The problem at this site on plant VPS25, a subunit of the ESCRT-II complex, is how to cover a chemically mixed surface. Aromatic and aliphatic side chains, which favor burial, lie close to acidic and basic ones, which are costly to take out of water without a partner.

Target sequence: MQKLGEFKLPHFFNYPPYFTLQPVRDTREKQVQLWKDLILDYCRTQKVFVIGLEEEFPLFSNPVIGRSLTHEAREAFLSALVADGRAEWMDKGHRKCLILWHRIQEWAEILVQFARDNGLEDGVVTMEEIRFGTESQGTELQGIDRTILNRALKILEQKGKLVVFKGTSTDDEGVKFSL

Starting binder sequence: MVSEKEKLKLADEAFVEALKRIKKKHGKSYEDDLLDDLTDEELDELMKEFFKILEEKIKKAEKQ

A model of the two together, with the target as the first chain:
């Protein structure tokens, strides 16, 4: 069984036509769906929040079979995730793509549960503590992308569930929950 | 709704089933690891069989 780190690859990852954007519409739609599912599962389990089209991303090449996705294929598969609301282009040139295996509202719900699980309903934490602190270790929040976190916090702030404020350090912001 | 992880599991199963059928059809033994004994025509047949079985598996899973 082929692996990327601890991620187990399906057998069809070694099937050379999988790496070639298929010309027949029905076949391409199925190929695209498989690539969307694979990219989402890999990014979720390996905590990859951003994919660069022309940078090394482990799924875009398979040295065992000597194949790599063309730029056209990479853009097509990522654009399909964007169309589903499971990704977002970070620039108009489509060079980097933010992966949303949870939508922003779902991330906001995870933050609320984090606060409840840790007795922070009226407490204060820093953004650094949310991303890398002891209470987030082993949770989905561990290492969360800062862009995603900021957007999820904004949703909750607009709902009156927290306030974001500057901390004692210029490098870190605080979050005061009011749940 | 079937998660992407569950869809990938079904797709992996469908691919292995399709590969076994294609190899049996062409007098080749299935062994765990390689596609290098298949011709380009057999690889094309494999794609059709793979997606046929996958579609059946997804439809069955979505009815449950």
């Amino acid at each position: 069984m082929q692996k990327l780190g601890e991620f187990k690859l399906p057998h069809f990852f070694n099937y050379p036509p999988y790496f070639t954007l298929q010309p027949v519409r029905d076949t391409r739609e199925k190929q695209v769906q498989l690539w969307k599912d694979l990219i989402l599962d890999y990014c979720r389990t390996q905590k990859v929040f951003v994919i660069g089209l022309e940078e090394e991303f482990p799924l875009f090449s398979n040295p065992v079979i000597g194949r790599s996705l063309t730029h056209e294929a990479r853009e097509a598969f990522l654009s399909a995730l964007v169309a589903d609301g499971r990704a977002e282009w970070m620039d108009k040139g489509h060079r980097k793509c933010l992966i949303l295996w949870h939508r922003i509202q779902e991330w906001a719900e995870i933050l609320v549960q984090f606060a409840r699980d840790n007795g922070l309903e009226d407490g204060v934490v820093t953004m650094e503590e949310i991303r890398f602190g002891t209470e987030s270790q082993g949770t989905e929040l561990q290492g969360i992308d800062r862009t995603i976190l900021n957007r999820a916090l904004k949703i909750l702030e607009q709902k009156g569930k927290l306030v974001v404020f500057k901390g004692t350090s210029t490098d870190d912001e605080g979050v005061k929950f009011s749940l | 709704m079937v998660s992407e992880k569950e869809k990938l599991k079904l797709a992996d199963e469908a691919f292995v089933e399709a590969l076994k059928r294609i190899k049996k059809k062409h007098g080749k033994s299935y062994e765990d690891d390689l596609l290098d004994d298949l011709t380009d025509e057999e690889l094309d047949e494999l794609m059709k069989e793979f997606f046929k079985i996958l579609e059946e598996k997804i439809k069955k899973a979505e009815k449950q």

The binder is a 64-residue minibinder that meets the target with two helices and the loop between them. The target's site includes the rings of His11, Phe12 and Tyr15, and a helical stretch bearing Lys30, Leu34, Asp37, Asp41 and Arg44. Every structure and binding outcome here comes from computation, with none measured. Each design is compared with the parent, meaning the best design up to that point, and all swaps are in the binder.

## Design 1: position 51

In the phenylalanine 51 to histidine variant, the predicted bond with the target is far weaker than in the parent. Phe51, on the second helix, rests against the target's Thr27, Lys30 and Leu34. The variant yields no reliable model of the complex, but a smaller, polar ring is plausibly a poor cover for these side chains' carbon atoms.

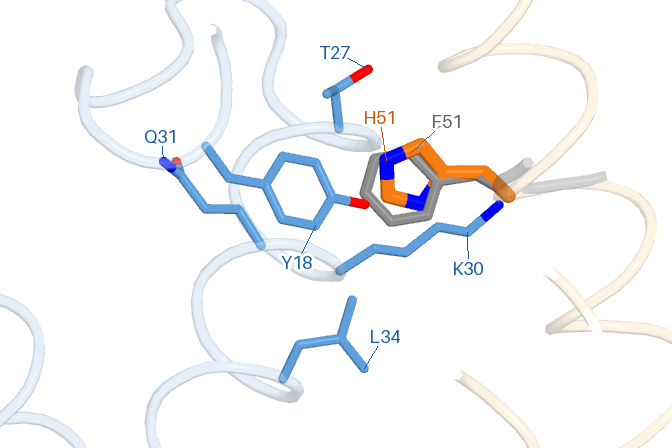
Phenylalanine 51 to histidine near the target's Thr27, Lys30 and Leu34, with the old side chain gray, the new one orange and target residues blue. The close-ups each come from a single predicted structure, whose polar contacts are dashed; some don't hold up in repeat predictions, and the text doesn't count them.

## Design 2: position 43

For leucine 43 to phenylalanine, the computed call is worse. Leu43, on the second helix, lies against the target's Tyr15 and hydrogen-bonds to it through its own backbone. Phenylalanine keeps both interactions, so the contacts do not explain the decline.

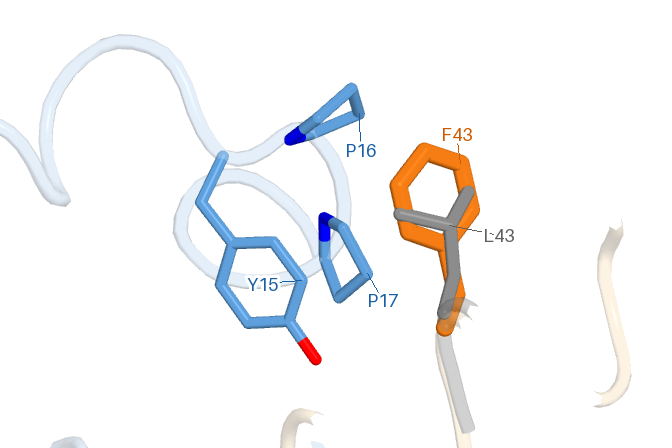
Leucine 43 to phenylalanine beside the target's Tyr15, Pro16 and Pro17.

## Design 3: position 50

Assuming the binder acquires phenylalanine 50 to isoleucine, the complex is expected to be much less stable. Phe50 reaches from the second helix to the target's Phe12 and Leu34. With isoleucine, no dependable binding arrangement emerges. Both residues are hydrophobic, which suggests that the ring's reach and flat shape matter.

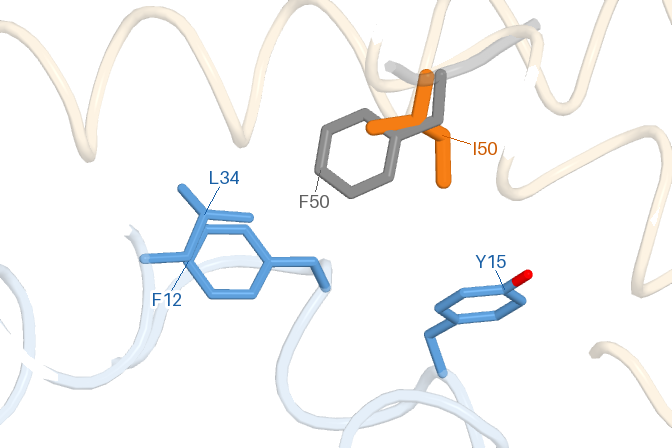
Phenylalanine 50 to isoleucine near the target's Phe12, Tyr15 and Leu34.

## Design 4: position 46

After leucine 46 to methionine, the binder is predicted to hold the target far more loosely than the parent does. Leu46, on the second helix, sits against the target's Tyr15, which methionine only grazes. New contacts elsewhere, from the binder's Leu8 to the target's Phe12 and from Phe51 to the target's Gln31, apparently cannot make up for the poorer fit.

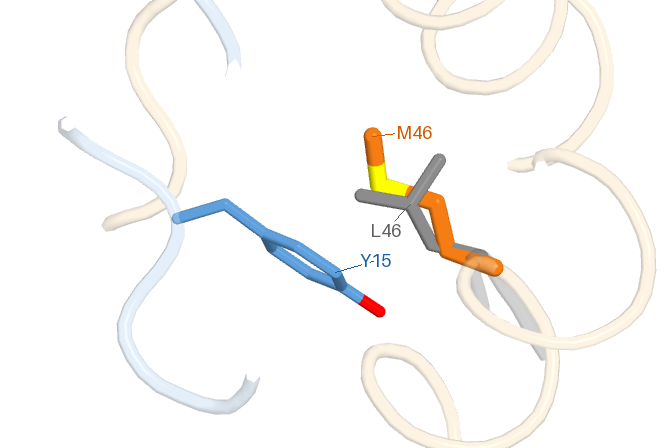
Leucine 46 to methionine beside the target's Tyr15.

## Design 5: positions 35 and 47

With leucine 35 to threonine and methionine 47 to threonine, the modelled bond is much weaker than the parent's. Leu35, in the loop, touches the target's Tyr15, while Met47, on the second helix, spans Tyr15, Pro17, Gln22 and Thr27.

The variant docks differently. Thr35 still touches Tyr15 and hydrogen-bonds to the target's Tyr18, and Thr47 hydrogen-bonds to His11 and Tyr15. These bonds seem a poor trade for broad packing, though neither swap can be blamed separately.

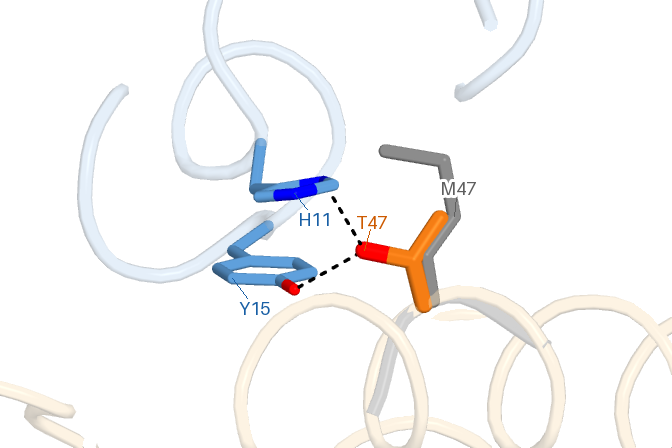
Methionine 47 to threonine near the target's His11 and Tyr15, with the old binder laid onto the new pose.

## Design 6: position 4

For glutamate 4 to valine, the predicted call is better. Glu4, on the first helix, forms a salt bridge with the target's Arg44 but also presses against Asp37, Leu40 and Asp41. Valine keeps the Asp37 and Leu40 contacts and gives up the others, and the binder's Lys7 eases away from Asp37.

Removing a negative charge from beside the aspartates, and offering Leu40 a nonpolar neighbor, probably outweighs the lost salt bridge. This design becomes the parent.

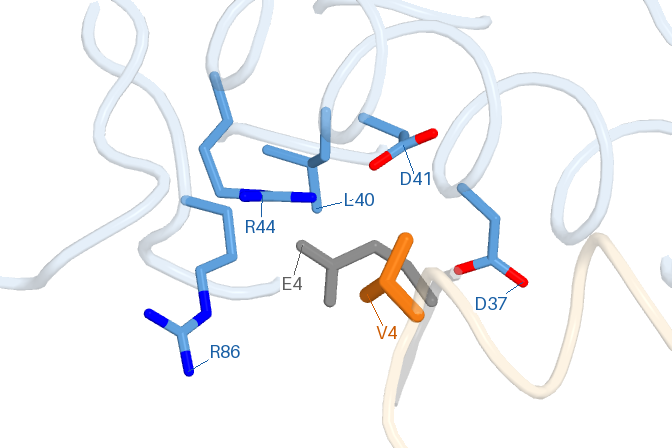
Glutamate 4 to valine among the target's Asp37, Leu40, Asp41 and Arg44.

## Design 7: position 11

If the binder takes on alanine 11 to leucine, the complex is expected to be far less stable. Ala11, on the first helix, sets its methyl group against the target's Phe12. The leucine variant cannot be placed with confidence, perhaps because the helix lies too close to that ring to admit a larger side chain.

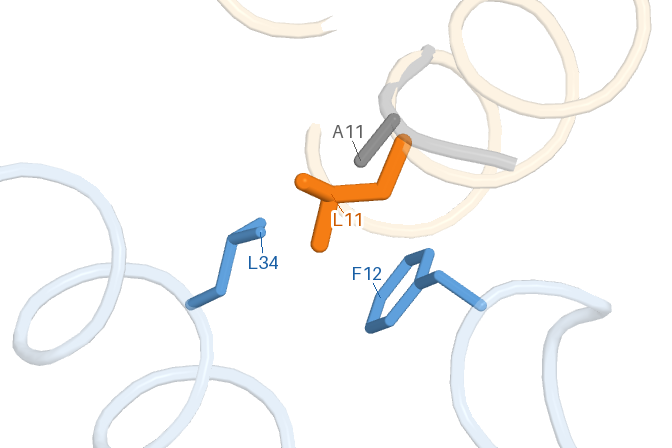
Alanine 11 to leucine near the target's Phe12 and Leu34, with the variant laid onto the earlier design's pose.

## Design 8: position 43

After leucine 43 to valine, the binder's computed grip is much looser than the parent's. Valine retains the packing and backbone hydrogen bond with the target's Tyr15 and adds a contact with Pro17, so again the contacts offer no explanation. Since larger and smaller replacements both fare worse, leucine's particular shape may be what suits this spot.

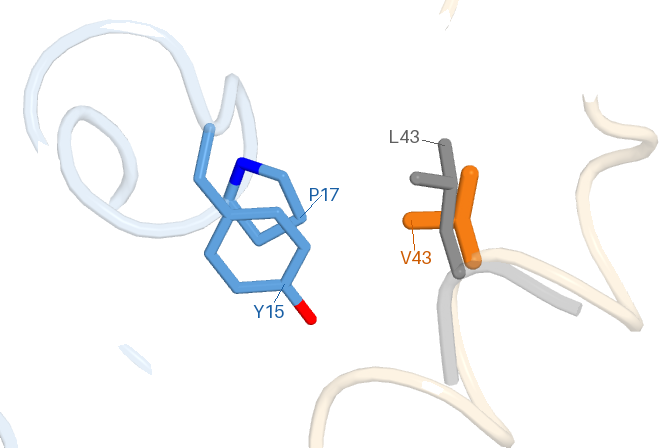
Leucine 43 to valine beside the target's Tyr15 and Pro17.

## Design 9: positions 12 and 15

In the variant with aspartate 12 to asparagine and phenylalanine 15 to isoleucine, predicted binding is far weaker than in the parent. Both sit on the first helix. Asp12 touches the target's Pro10 and hydrogen-bonds to the side chain and backbone of His11, while Phe15 nestles among His11, Phe12 and Tyr15. No trustworthy complex results, and the cause could be the lost charge, the lost ring or both.

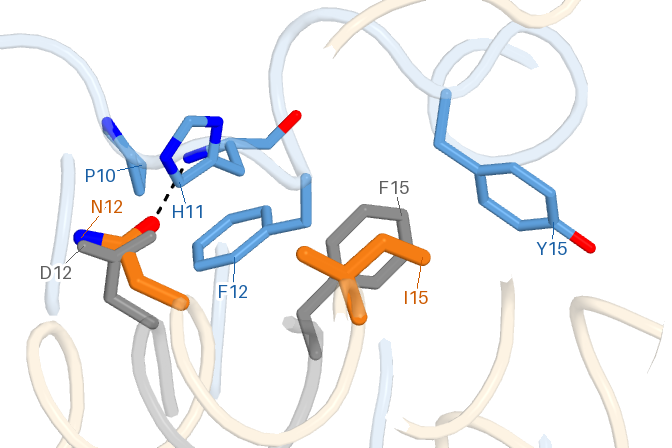
Aspartate 12 to asparagine and phenylalanine 15 to isoleucine near the target's Pro10, His11, Phe12 and Tyr15.

## Design 10: position 8

For leucine 8 to phenylalanine, the modelled call is much worse. Leu8, on the first helix, fits against the target's Asp37, Leu38 and Asp41. The ring leaves Asp41 and reaches Pro10, Phe12 and Leu34.

Its binder neighbors rearrange: Val4 trades Asp37 for Asp41, Asp12 loses its bond to the His11 side chain and gains one to the Phe12 backbone, and Phe15 leaves His11. The extra bulk appears to unsettle the helix's seating.

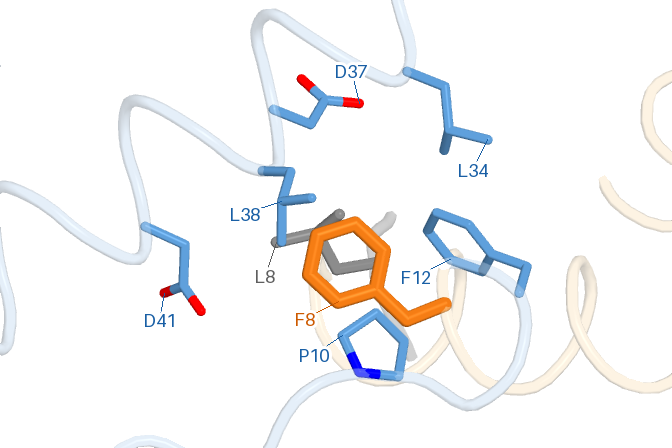
Leucine 8 to phenylalanine among the target's Pro10, Phe12, Leu34, Asp37, Leu38 and Asp41.

## Design 11: position 7

Given lysine 7 to aspartate, the complex is predicted to be less stable. In the parent, this first-helix lysine only brushes the target's Gln33 and Asp37. Aspartate puts a negative charge close to Asp37, so repulsion is the likely cost, even at a position with little direct contact.

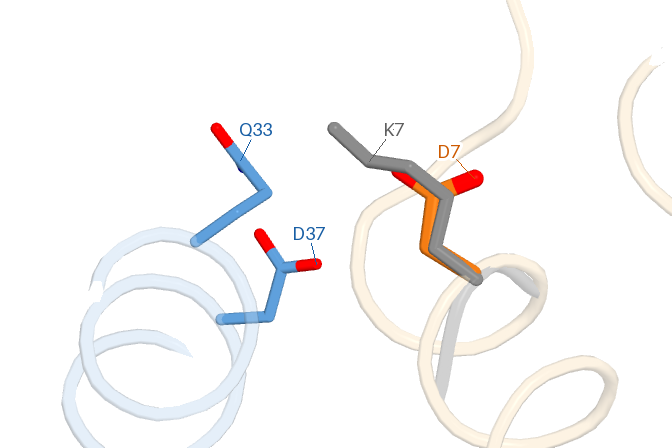
Lysine 7 to aspartate near the target's Gln33 and Asp37.

## Design 12: position 12

After aspartate 12 to serine, the binder is expected to hold on far more loosely than the parent. Serine keeps the hydrogen bond to the backbone of the target's His11, but loses the bond to its side chain and the packing against Pro10 and His11. This lone swap suggests that the carboxylate's reach or charge matters in its own right.

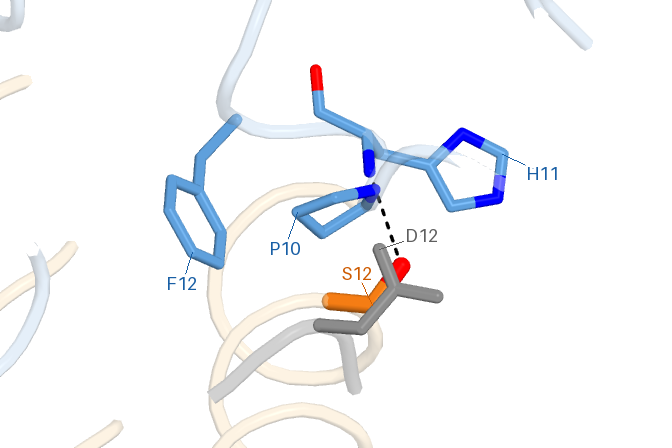
Aspartate 12 to serine beside the target's Pro10, His11 and Phe12.

## Design 13: position 8

In the leucine 8 to histidine variant, the computed bond is much weaker than in the parent. Leucine's fit against the target's Asp37, Leu38 and Asp41 gives way to no credible docking at all. Histidine could in principle pair with an aspartate, but this position may need a compact aliphatic shape that neither ring supplies.

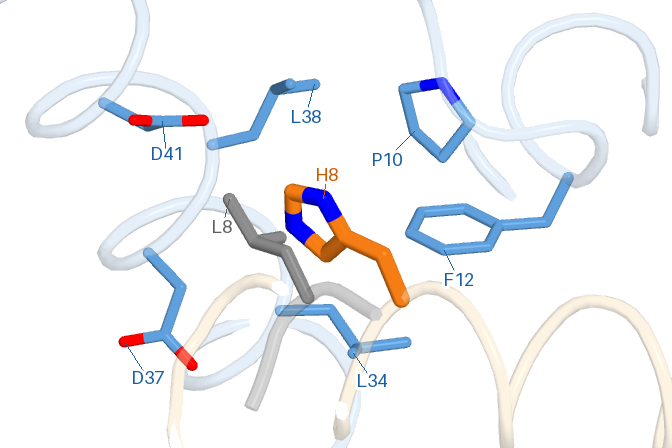
Leucine 8 to histidine near the target's Asp37, Leu38 and Asp41.

## Design 14: positions 33 and 47

For aspartate 33 to leucine together with methionine 47 to tryptophan, the predicted call is better. In the loop, Asp33 touches and hydrogen-bonds to the target's His11, and leucine keeps only the packing. Trp47 retains methionine's packing on the target's Tyr15 and Thr27, gives up Pro17, Gln22 and the backbone bond to Tyr15, and reaches Gln31 and Leu34. Elsewhere, the binder's Leu35 picks up the target's Asn14, and Phe51 leaves Thr27.

Broader nonpolar coverage may explain the gain, but the credit cannot be divided between the swaps. Both pass into the new parent.

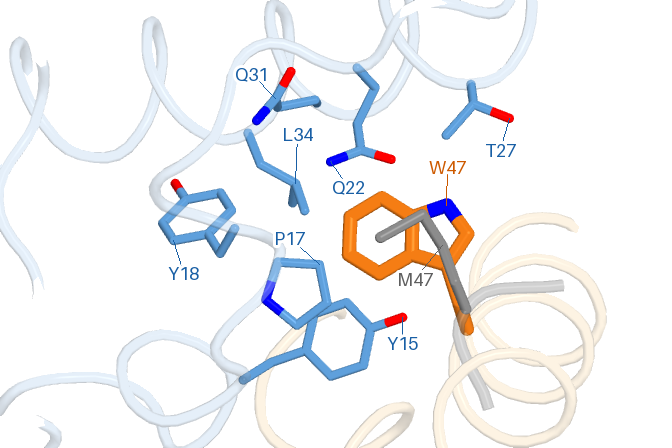
Methionine 47 to tryptophan among the target's Tyr15, Thr27, Gln31 and Leu34.

## Design 15: position 8

Assuming the binder acquires leucine 8 to arginine, the modelled complex is far less stable. The target's Asp37 and Asp41, which leucine touches along with Leu38, might seem to invite a positive charge, yet no convincing arrangement forms. As with the rings, the inference is that this space suits leucine's size and shape.

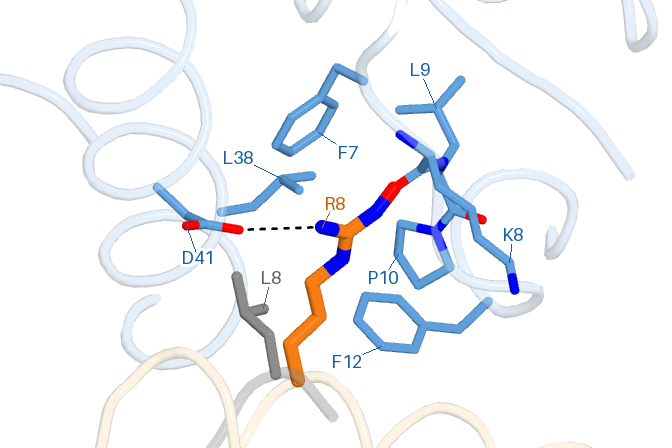
Leucine 8 to arginine near the target's Phe12, Leu38 and Asp41.

## Design 16: position 46

After leucine 46 to valine, the binder's predicted hold is looser than the parent's. The shorter side chain loses the target's Tyr15 and finds no consistent partner, while the binder's Trp47 exchanges the target's Gln31 for Tyr18. Like methionine, valine seems unable to reproduce leucine's fit against Tyr15.

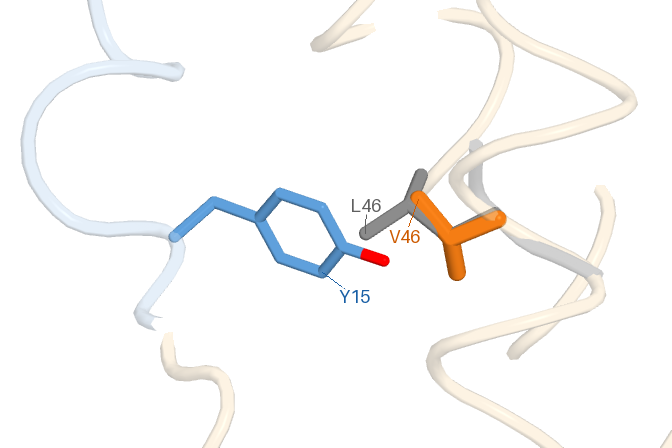
Leucine 46 to valine beside the target's Tyr15.

## What the target wants

The best overall is design 14, which carries glutamate 4 to valine, aspartate 33 to leucine and methionine 47 to tryptophan. It is predicted to bind far better than the starting design, with a confidently modelled interface.

Final binder sequence: MVSVKEKLKLADEAFVEALKRIKKKHGKSYEDLLLDDLTDEELDELWKEFFKILEEKIKKAEKQ

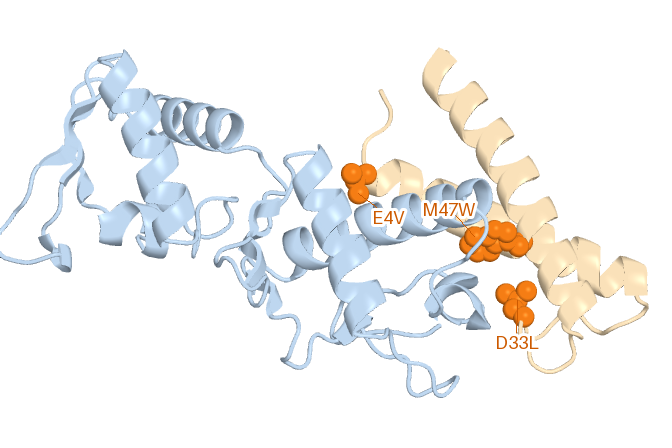
The whole final complex, with the target pale blue, the binder pale orange and side chains that differ from the start as orange spheres.

The predictions favor closely fitted nonpolar cover over the target's Phe12, Tyr15 and Leu34. On the binder, that means phenylalanines at 50 and 51, leucines at 43 and 46 against Tyr15, and a small Ala11 against Phe12. Leu33 and Trp47 are favored as a pair. Phe15 and Leu35 also line this surface, though neither is tested alone.

Near the target's acidic residues, the predictions favor leucine at binder position 8, valine over glutamate at 4, and lysine over aspartate at 7. Among polar contacts, the binder's Asp12 is worth keeping for its hydrogen bonds to the target's His11, while the salt bridge from Glu55 to the target's Lys30 persists but is untested.

The models argue against negative charge beside the target's Asp37, rings or arginine at binder position 8, and extra bulk at 11. They also discourage treating hydrophobic residues as interchangeable, since even conservative swaps at 43, 46 and 50 weaken predicted binding.